The target is a bacterial PNPLA domain-containing protein, a member of the patatin-like phospholipase family. Its binding site combines exposed hydrophobic side chains with a lysine- and arginine-rich rim.

Target sequence: MKDTGLVLEGGGMRGAYTAGVLDFFHDEGIQFPFVVGASAGACNGSSYVAGQRGRNYEVMVEYGDHPEYISYKRMFTKRQLFGMDFIFDKLPNDLVPFDYESFQSKKADFVVGTTDLETGEPQFYDHFPTRESLLKVMRASSSLPLVAPSIMYDGKQLMDGGISDPIPVGPSIKHGNAKHVFVLTRNDGYLKGKMKLGWYFNRKYRQFPMFAQSLINRHERYNERLNEVKRMEQSGKAFVLRPMKPLQVSRIERNRDRLHQLYTQGYEEAQSQADQLAAFLQT

Starting binder, a 65-residue minibinder: MSERDRRLLEMLEEIVAVAEENGFNGGLAIDYIMVAGADYDDEESQNIVAEVVEEVKEELERRRR

Structure prediction before any mutation:
Amino acid sequence: MKDTGLVLEGGGMRGAYTAGVLDFFHDEGIQFPFVVGASAGACNGSSYVAGQRGRNYEVMVEYGDHPEYISYKRMFTKRQLFGMDFIFDKLPNDLVPFDYESFQSKKADFVVGTTDLETGEPQFYDHFPTRESLLKVMRASSSLPLVAPSIMYDGKQLMDGGISDPIPVGPSIKHGNAKHVFVLTRNDGYLKGKMKLGWYFNRKYRQFPMFAQSLINRHERYNERLNEVKRMEQSGKAFVLRPMKPLQVSRIERNRDRLHQLYTQGYEEAQSQADQLAAFLQT
Amino acid sequence: MSERDRRLLEMLEEIVAVAEENGFNGGLAIDYIMVAGADYDDEESQNIVAEVVEEVKEELERRRR
Repeated sequence: MKDTGLVLEGGGMRGAYTAGVLDFFHDEGIQFPFVVGASAGACNGSSYVAGQRGRNYEVMVEYGDHPEYISYKRMFTKRQLFGMDFIFDKLPNDLVPFDYESFQSKKADFVVGTTDLETGEPQFYDHFPTRESLLKVMRASSSLPLVAPSIMYDGKQLMDGGISDPIPVGPSIKHGNAKHVFVLTRNDGYLKGKMKLGWYFNRKYRQFPMFAQSLINRHERYNERLNEVKRMEQSGKAFVLRPMKPLQVSRIERNRDRLHQLYTQGYEEAQSQADQLAAFLQT
Repeated sequence: MSERDRRLLEMLEEIVAVAEENGFNGGLAIDYIMVAGADYDDEESQNIVAEVVEEVKEELERRRR
């Protein structure tokens, strides 16, 4: 598997599907030497690289209904729908410790995608010299427009990586990987639609017009990337794990039972394709 | 109405209810509706989102009077 990269799409709480897929990879001893993700994909990917089987389930499913994780009231009092300090400080440093030492020692390349607020273009980070640097970049990668603030890092204002590159295969190609395994959070046949109220982003982000255009045109970048993934799949360069059935969970999901079912679906669907995946990895 | 559209509408109605409790801080209500609705990107779902946004805008205008 030295020539194969793992590419993880985000999707907020839909990422519980990915958590299931990654725990299956752990149970089967499937370890990728290169992992890239954006938003929830980066968060899920970090636990996987650290070898922390079950950590993503605990964070997303067992804590997903915690009042500090997602709060509609906090959105209207503090403009913070997701409790970013809870998710990127309290959870990884206290309640569900992230094993940064194991993360560093695993010798997997780990890349996090973000969006540069000024340019609207992807900004990728692949060096995390401290626990704090990793957590801050993952926080930036998960900072959704309108409901979270930008994060200042590396002299740049950063927002969610899925805005500019929602299926971030580019770093895997640039690394020299001959093959790619994708874990997506949308079912086969999905095409991203254009948002009806796109003009609202021009208003809200008038100080950052290129970022506003990336938001408005995100469906074009997404669908173009899907076409690229399809071409890679047809040429034998990609294996795609994605929901076999439409997911009934949005990016903003608090129901523990639905999140658990999504995790189970991810695990079982990956397991159902185990022979095909093993064959792909050996080519 | 599809099950997916019903779940979207329920979520948006909950958002509006919480907004009412906070005096319809209108920029935040529309911001949240836009983010919550972005996952529902088919034309029918986006029409539902646009209708709810318009209802919130009309309520904001009423409250300014």

The binder's first two helices cover target Y72 and F76, and the second also reaches target L146, V147 and Y200. The following loop meets a cluster of target arginines, and the third helix lies along target K196 and L197. All structures and outcomes here are computed predictions, untested by experiment.

## Variant 1: R7I+M34F

Binding after R7I+M34F is predicted to be much weaker than for the starting design. Binder R7 hydrogen-bonds to the backbone of target Q248, which an isoleucine side chain cannot do. Binder M34 nestles against target L197, Y200 and F201, where a rigid ring may fit poorly. The variant cannot be placed reliably, and either substitution could be responsible.

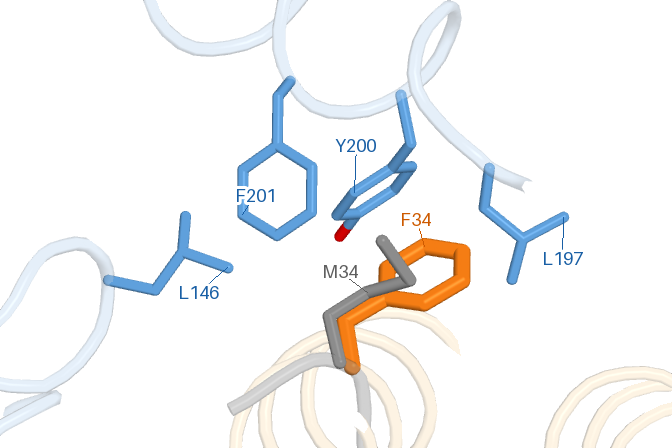
M34F beside target L197, Y200 and F201, with the old side chain gray, the new one orange and target residues blue. These views use one predicted model apiece and draw its polar contacts as dashes; only those that persist from model to model count as bonds in the text.

## Variant 2: E14L+M34Y

The E14L+M34Y variant is predicted to bind far less avidly than the starting design. Binder E14, in helix 1, rests against target Y72, and leucine removes its charge. No dependable complex emerges. A second aromatic at binder position 34 hints that flexible methionine suits this spot, though neither ring is tested alone.

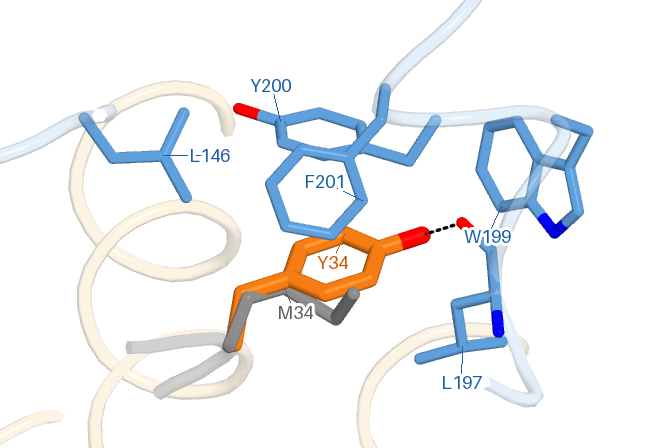
M34Y among target L146, L197, Y200 and F201.

## Variant 3: D39T+D41F

With D39T+D41F, the target is expected to find the binder a much looser partner. In the binder's loop, D39 forms salt bridges with target R14, R186 and R251, while D41 hydrogen-bonds to target Y190 and the G193 backbone. Stripping both carboxylates from this basic region plausibly explains why no convincing binding mode remains.

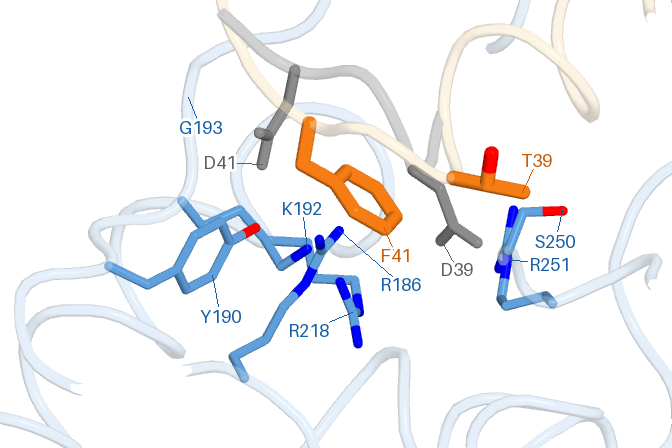
D39T+D41F laid onto the earlier design's pose, near target R186, Y190, G193 and R251.

## Variant 4: I30Y+D41E

The predicted outcome of I30Y+D41E is a large loss of binding. Binder I30, in helix 2, leans on target Y200, and tyrosine may be too bulky there. Glutamate keeps the charge of binder D41 but extends its reach. The variant's placement is too uncertain to separate these effects.

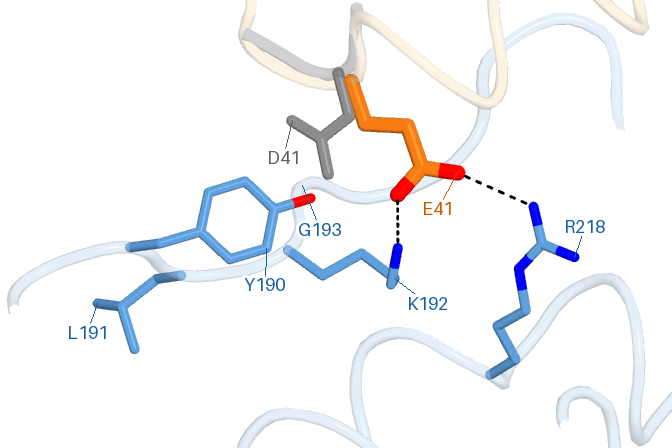
D41E near target Y190, K192 and G193.

## Variant 5: A29V+V35T

According to the prediction, A29V+V35T makes the binder worse at holding the target. Binder V29 still touches target F76. T35 keeps target V147 but loses L146 and a backbone hydrogen bond to R251, perhaps because a hydroxyl suits this greasy patch poorly. The binder also shifts: its F24 meets target K73, F76 and T77, while its R7 leaves target Q248 and its E14 leaves target Y72.

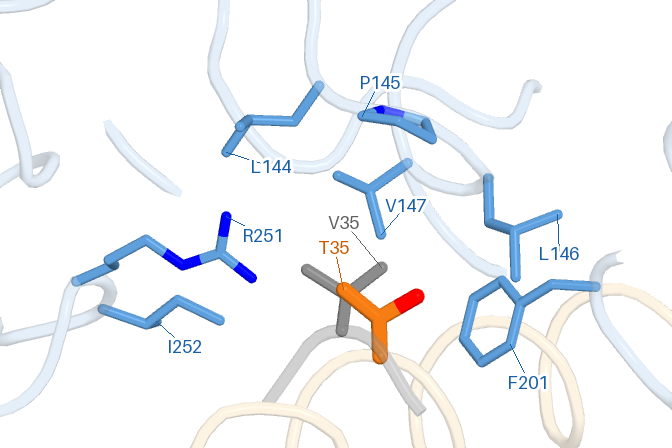
V35T beside target L146, V147 and R251.

## Variant 6: I30H+D39N

Computed binding after I30H+D39N is much weaker, with no trustworthy pose. Histidine puts a polar ring against target Y200. Asparagine keeps the shape of binder D39 but lacks the charge for salt bridges to the target's arginines. That charge probably matters, although I30H could also account for the loss.

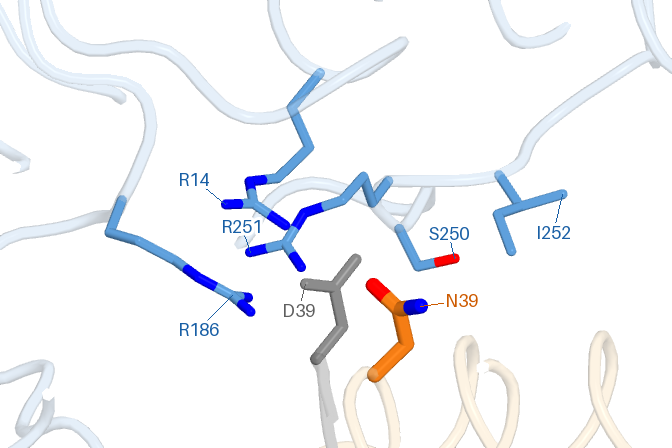
D39N among target R14, R186 and R251.

## Variant 7: E14L+A19V

The E14L+A19V variant is expected to bind far less avidly than the starting design, which remains the best design so far. Binder A19 lies against target F76, where valine may crowd the ring. E14L again accompanies an unresolved binding mode, making it suspect, but it is never tested alone.

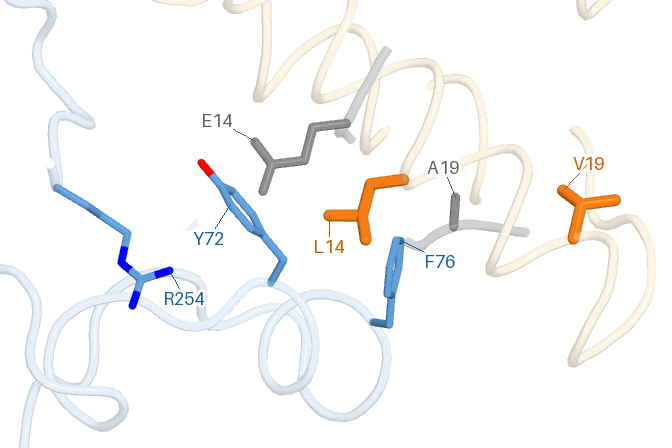
E14L+A19V near target Y72, F76 and R254.

## Variant 8: N47D+L60D

If N47D+L60D is engineered into the binder, the target is expected to find it a tighter partner. In helix 3, binder N47's hydrogen bond to target K196 becomes a salt bridge from D47. This is the likelier source of the gain, as binder position 60 has no lasting target contact before or after, though its added charge could help. Binder D31 loses its salt bridge to target R79. Both substitutions carry forward.

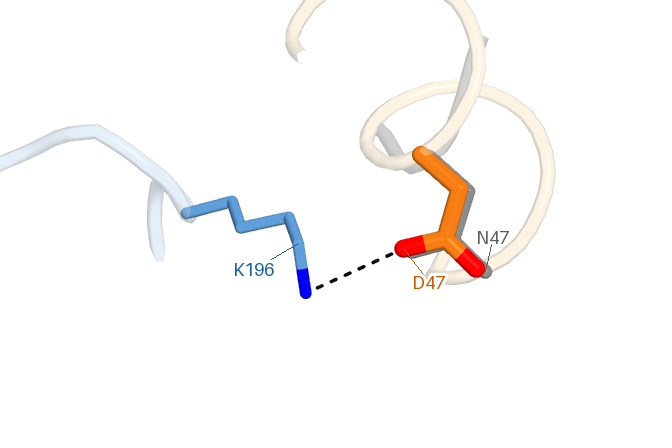
N47D beside target K196.

## Variant 9: E14M+D41T

The modelled outcome of E14M+D41T is a loss of binding against the best design so far. Binder M14 still touches target Y72. T41 keeps the hydrogen bond to the target's G193 backbone but gives up Y190 and K192, and binder A50 slips off target K196. The loop's reduced grip is the likelier cause.

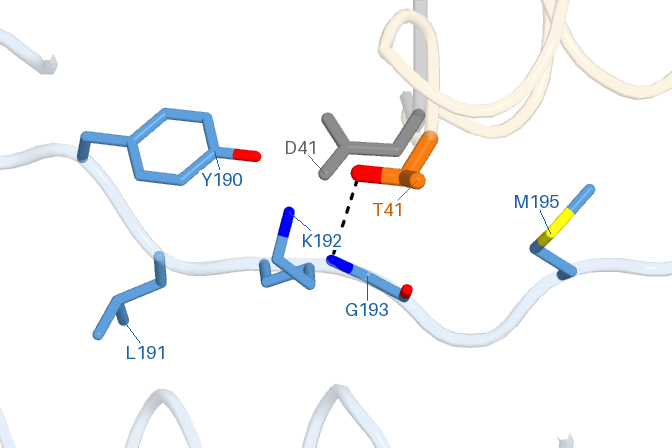
D41T near target Y190, K192 and G193.

## Variant 10: E13M+Y32L

According to the prediction, E13M+Y32L makes the binder much better at holding the target. Binder position 13 stays free of consistent target contact. L32, in helix 2, meets the same target residues as the tyrosine: Y72, M75, F76 and L81. Shedding a hydroxyl in this hydrophobic pocket may help, though the substitutions are not separated.

Helix 1 gains contacts, with binder R7, M11 and I15 against target R258, I252 and Y72 respectively, while binder V35 loses its backbone hydrogen bond to target R251. This becomes the best design so far.

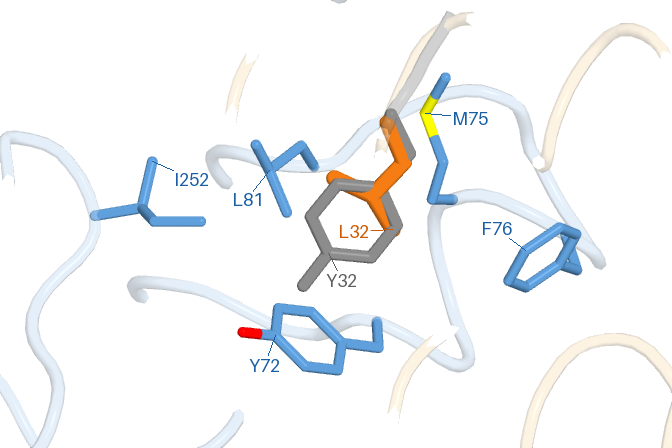
Y32L among target Y72, M75, F76 and L81.

## Variant 11: L32F+V53I

Binding after L32F+V53I is predicted to be about the same. Binder F32 keeps the leucine's neighbors, and I53, in helix 3, touches target L197 as valine did. The pocket around binder position 32 apparently accepts a ring, which suggests that tyrosine's polarity was more of an issue than its size. Neither substitution is kept.

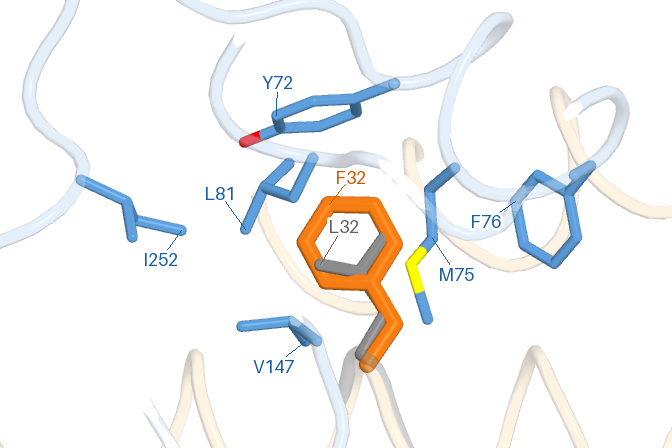
L32F among target Y72, M75, F76 and L81.

## Variant 12: V18A+D41E

The V18A+D41E variant is predicted to bind less avidly than the best design so far. In helix 1, the smaller A18 retains target Y72 and F76 but no longer reaches K73. Binder E41 gains a salt bridge with target K192, yet loses the hydrogen bond to the G193 backbone and some packing against Y190. Binder A50 also leaves target K196. The new charge pair seems not to repay these losses.

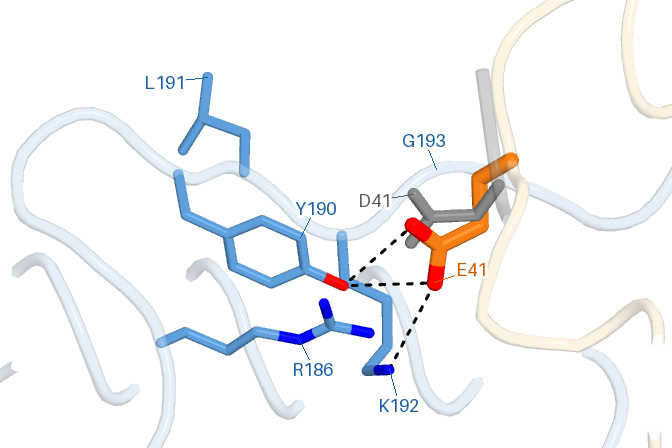
D41E near target Y190, K192 and G193.

## Variant 13: D31Y+L32V

With D31Y+L32V, the target is expected to find the binder a far looser partner. Binder D31 hydrogen-bonds to target Y200 and forms a salt bridge with K204, a pairing tyrosine cannot reproduce. Valine may underfill the neighboring pocket and is less favorable in a helix. No reliable complex is available to apportion the loss.

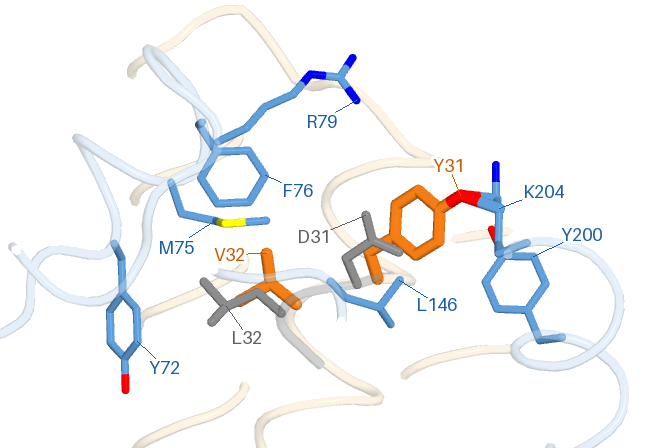
D31Y+L32V near target Y72, F76, Y200 and K204.

## Variant 14: N25R+V35R

The predicted outcome of N25R+V35R is a loss of binding. Binder N25, in a loop, only grazes target F76. R25 hydrogen-bonds to that residue's backbone but sits near target R79. Binder R35 trades target L146 for L144 and approaches target R218 and R251, while binder A50 loses target K196. Charge repulsion plausibly outweighs the new hydrogen bond.

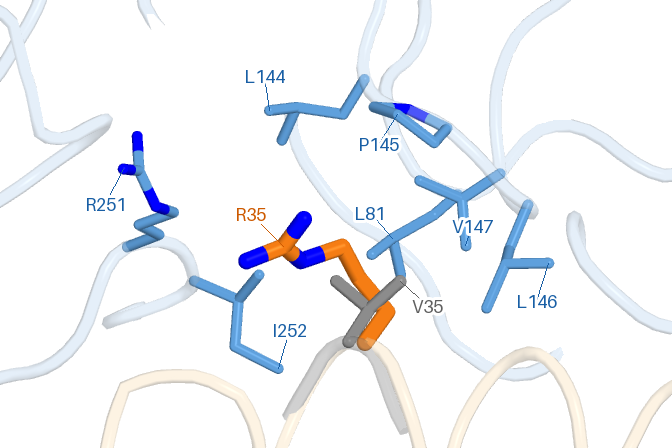
V35R near target L144, L146, V147 and R251.

## Variant 15: V18F+A29I

According to the prediction, V18F+A29I makes the binder much worse at holding the target. Binder F18 keeps valine's contacts with target Y72, K73 and F76, while I29 only brushes F76, which alanine sat against. Crowding around that ring is possible, but the contacts do not explain so large a drop.

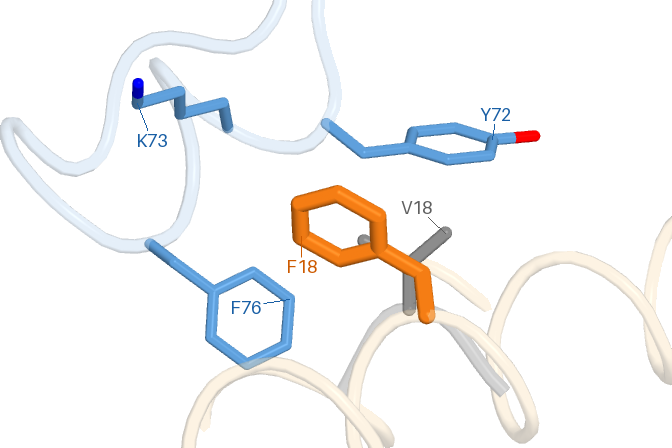
V18F beside target Y72, K73 and F76.

## Variant 16: D41P+Q46R

Binding after D41P+Q46R is predicted to be weaker. Binder P41 retains only a touch on target Y190, without aspartate's hydrogen bonds. In helix 3, R46 hydrogen-bonds to the backbone of target K194 instead of K196, bringing positive charge to a lysine-rich loop. Binder G27 gains a backbone hydrogen bond to target Y200, but binder R7 and A50 lose target R258 and K196 respectively. Either substitution could drive the decline.

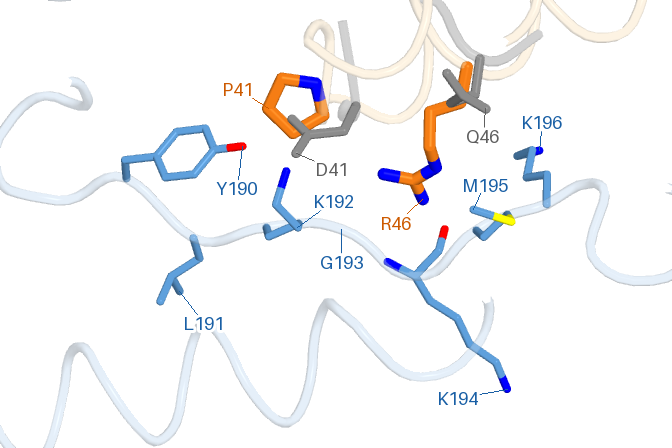
D41P+Q46R along target Y190, G193, K194 and K196.

## What the target wants

The best design overall is variant 10, carrying E13M+Y32L+N47D+L60D. It has a confidently modelled interface and is predicted to bind much better than the starting design.

Final binder: MSERDRRLLEMLMEIVAVAEENGFNGGLAIDLIMVAGADYDDEESQDIVAEVVEEVKEEDERRRR

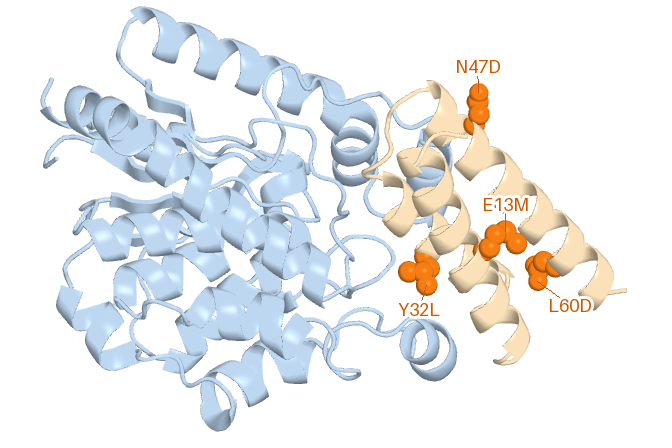
The final complex, with the target pale blue, the binder pale orange and side chains that differ from the start as orange spheres.

Because substitutions come in pairs, preferences at single positions are inferences. The predictions favor a hydrophobic center: leucine or phenylalanine at binder position 32 against target Y72, M75, F76 and L81, methionine at 34 against target L197, Y200 and F201, valine at 35 against target L146 and V147, and isoleucine at 30 against target Y200. Around target F76, they favor valine at binder position 18 and alanines at 19 and 29.

At the basic rim, they favor binder aspartates: D31 for target K204, D39 for the target's arginine cluster, D41 for target Y190 and G193, and D47 for target K196. Binder E14 is also worth keeping, as it forms a salt bridge with target R254 in the final model.

They disfavor replacing these acids, adding arginines near the target's positive charges, enlarging the side chains around target F76, placing rings at binder positions 30 or 34, and making binder position 35 polar.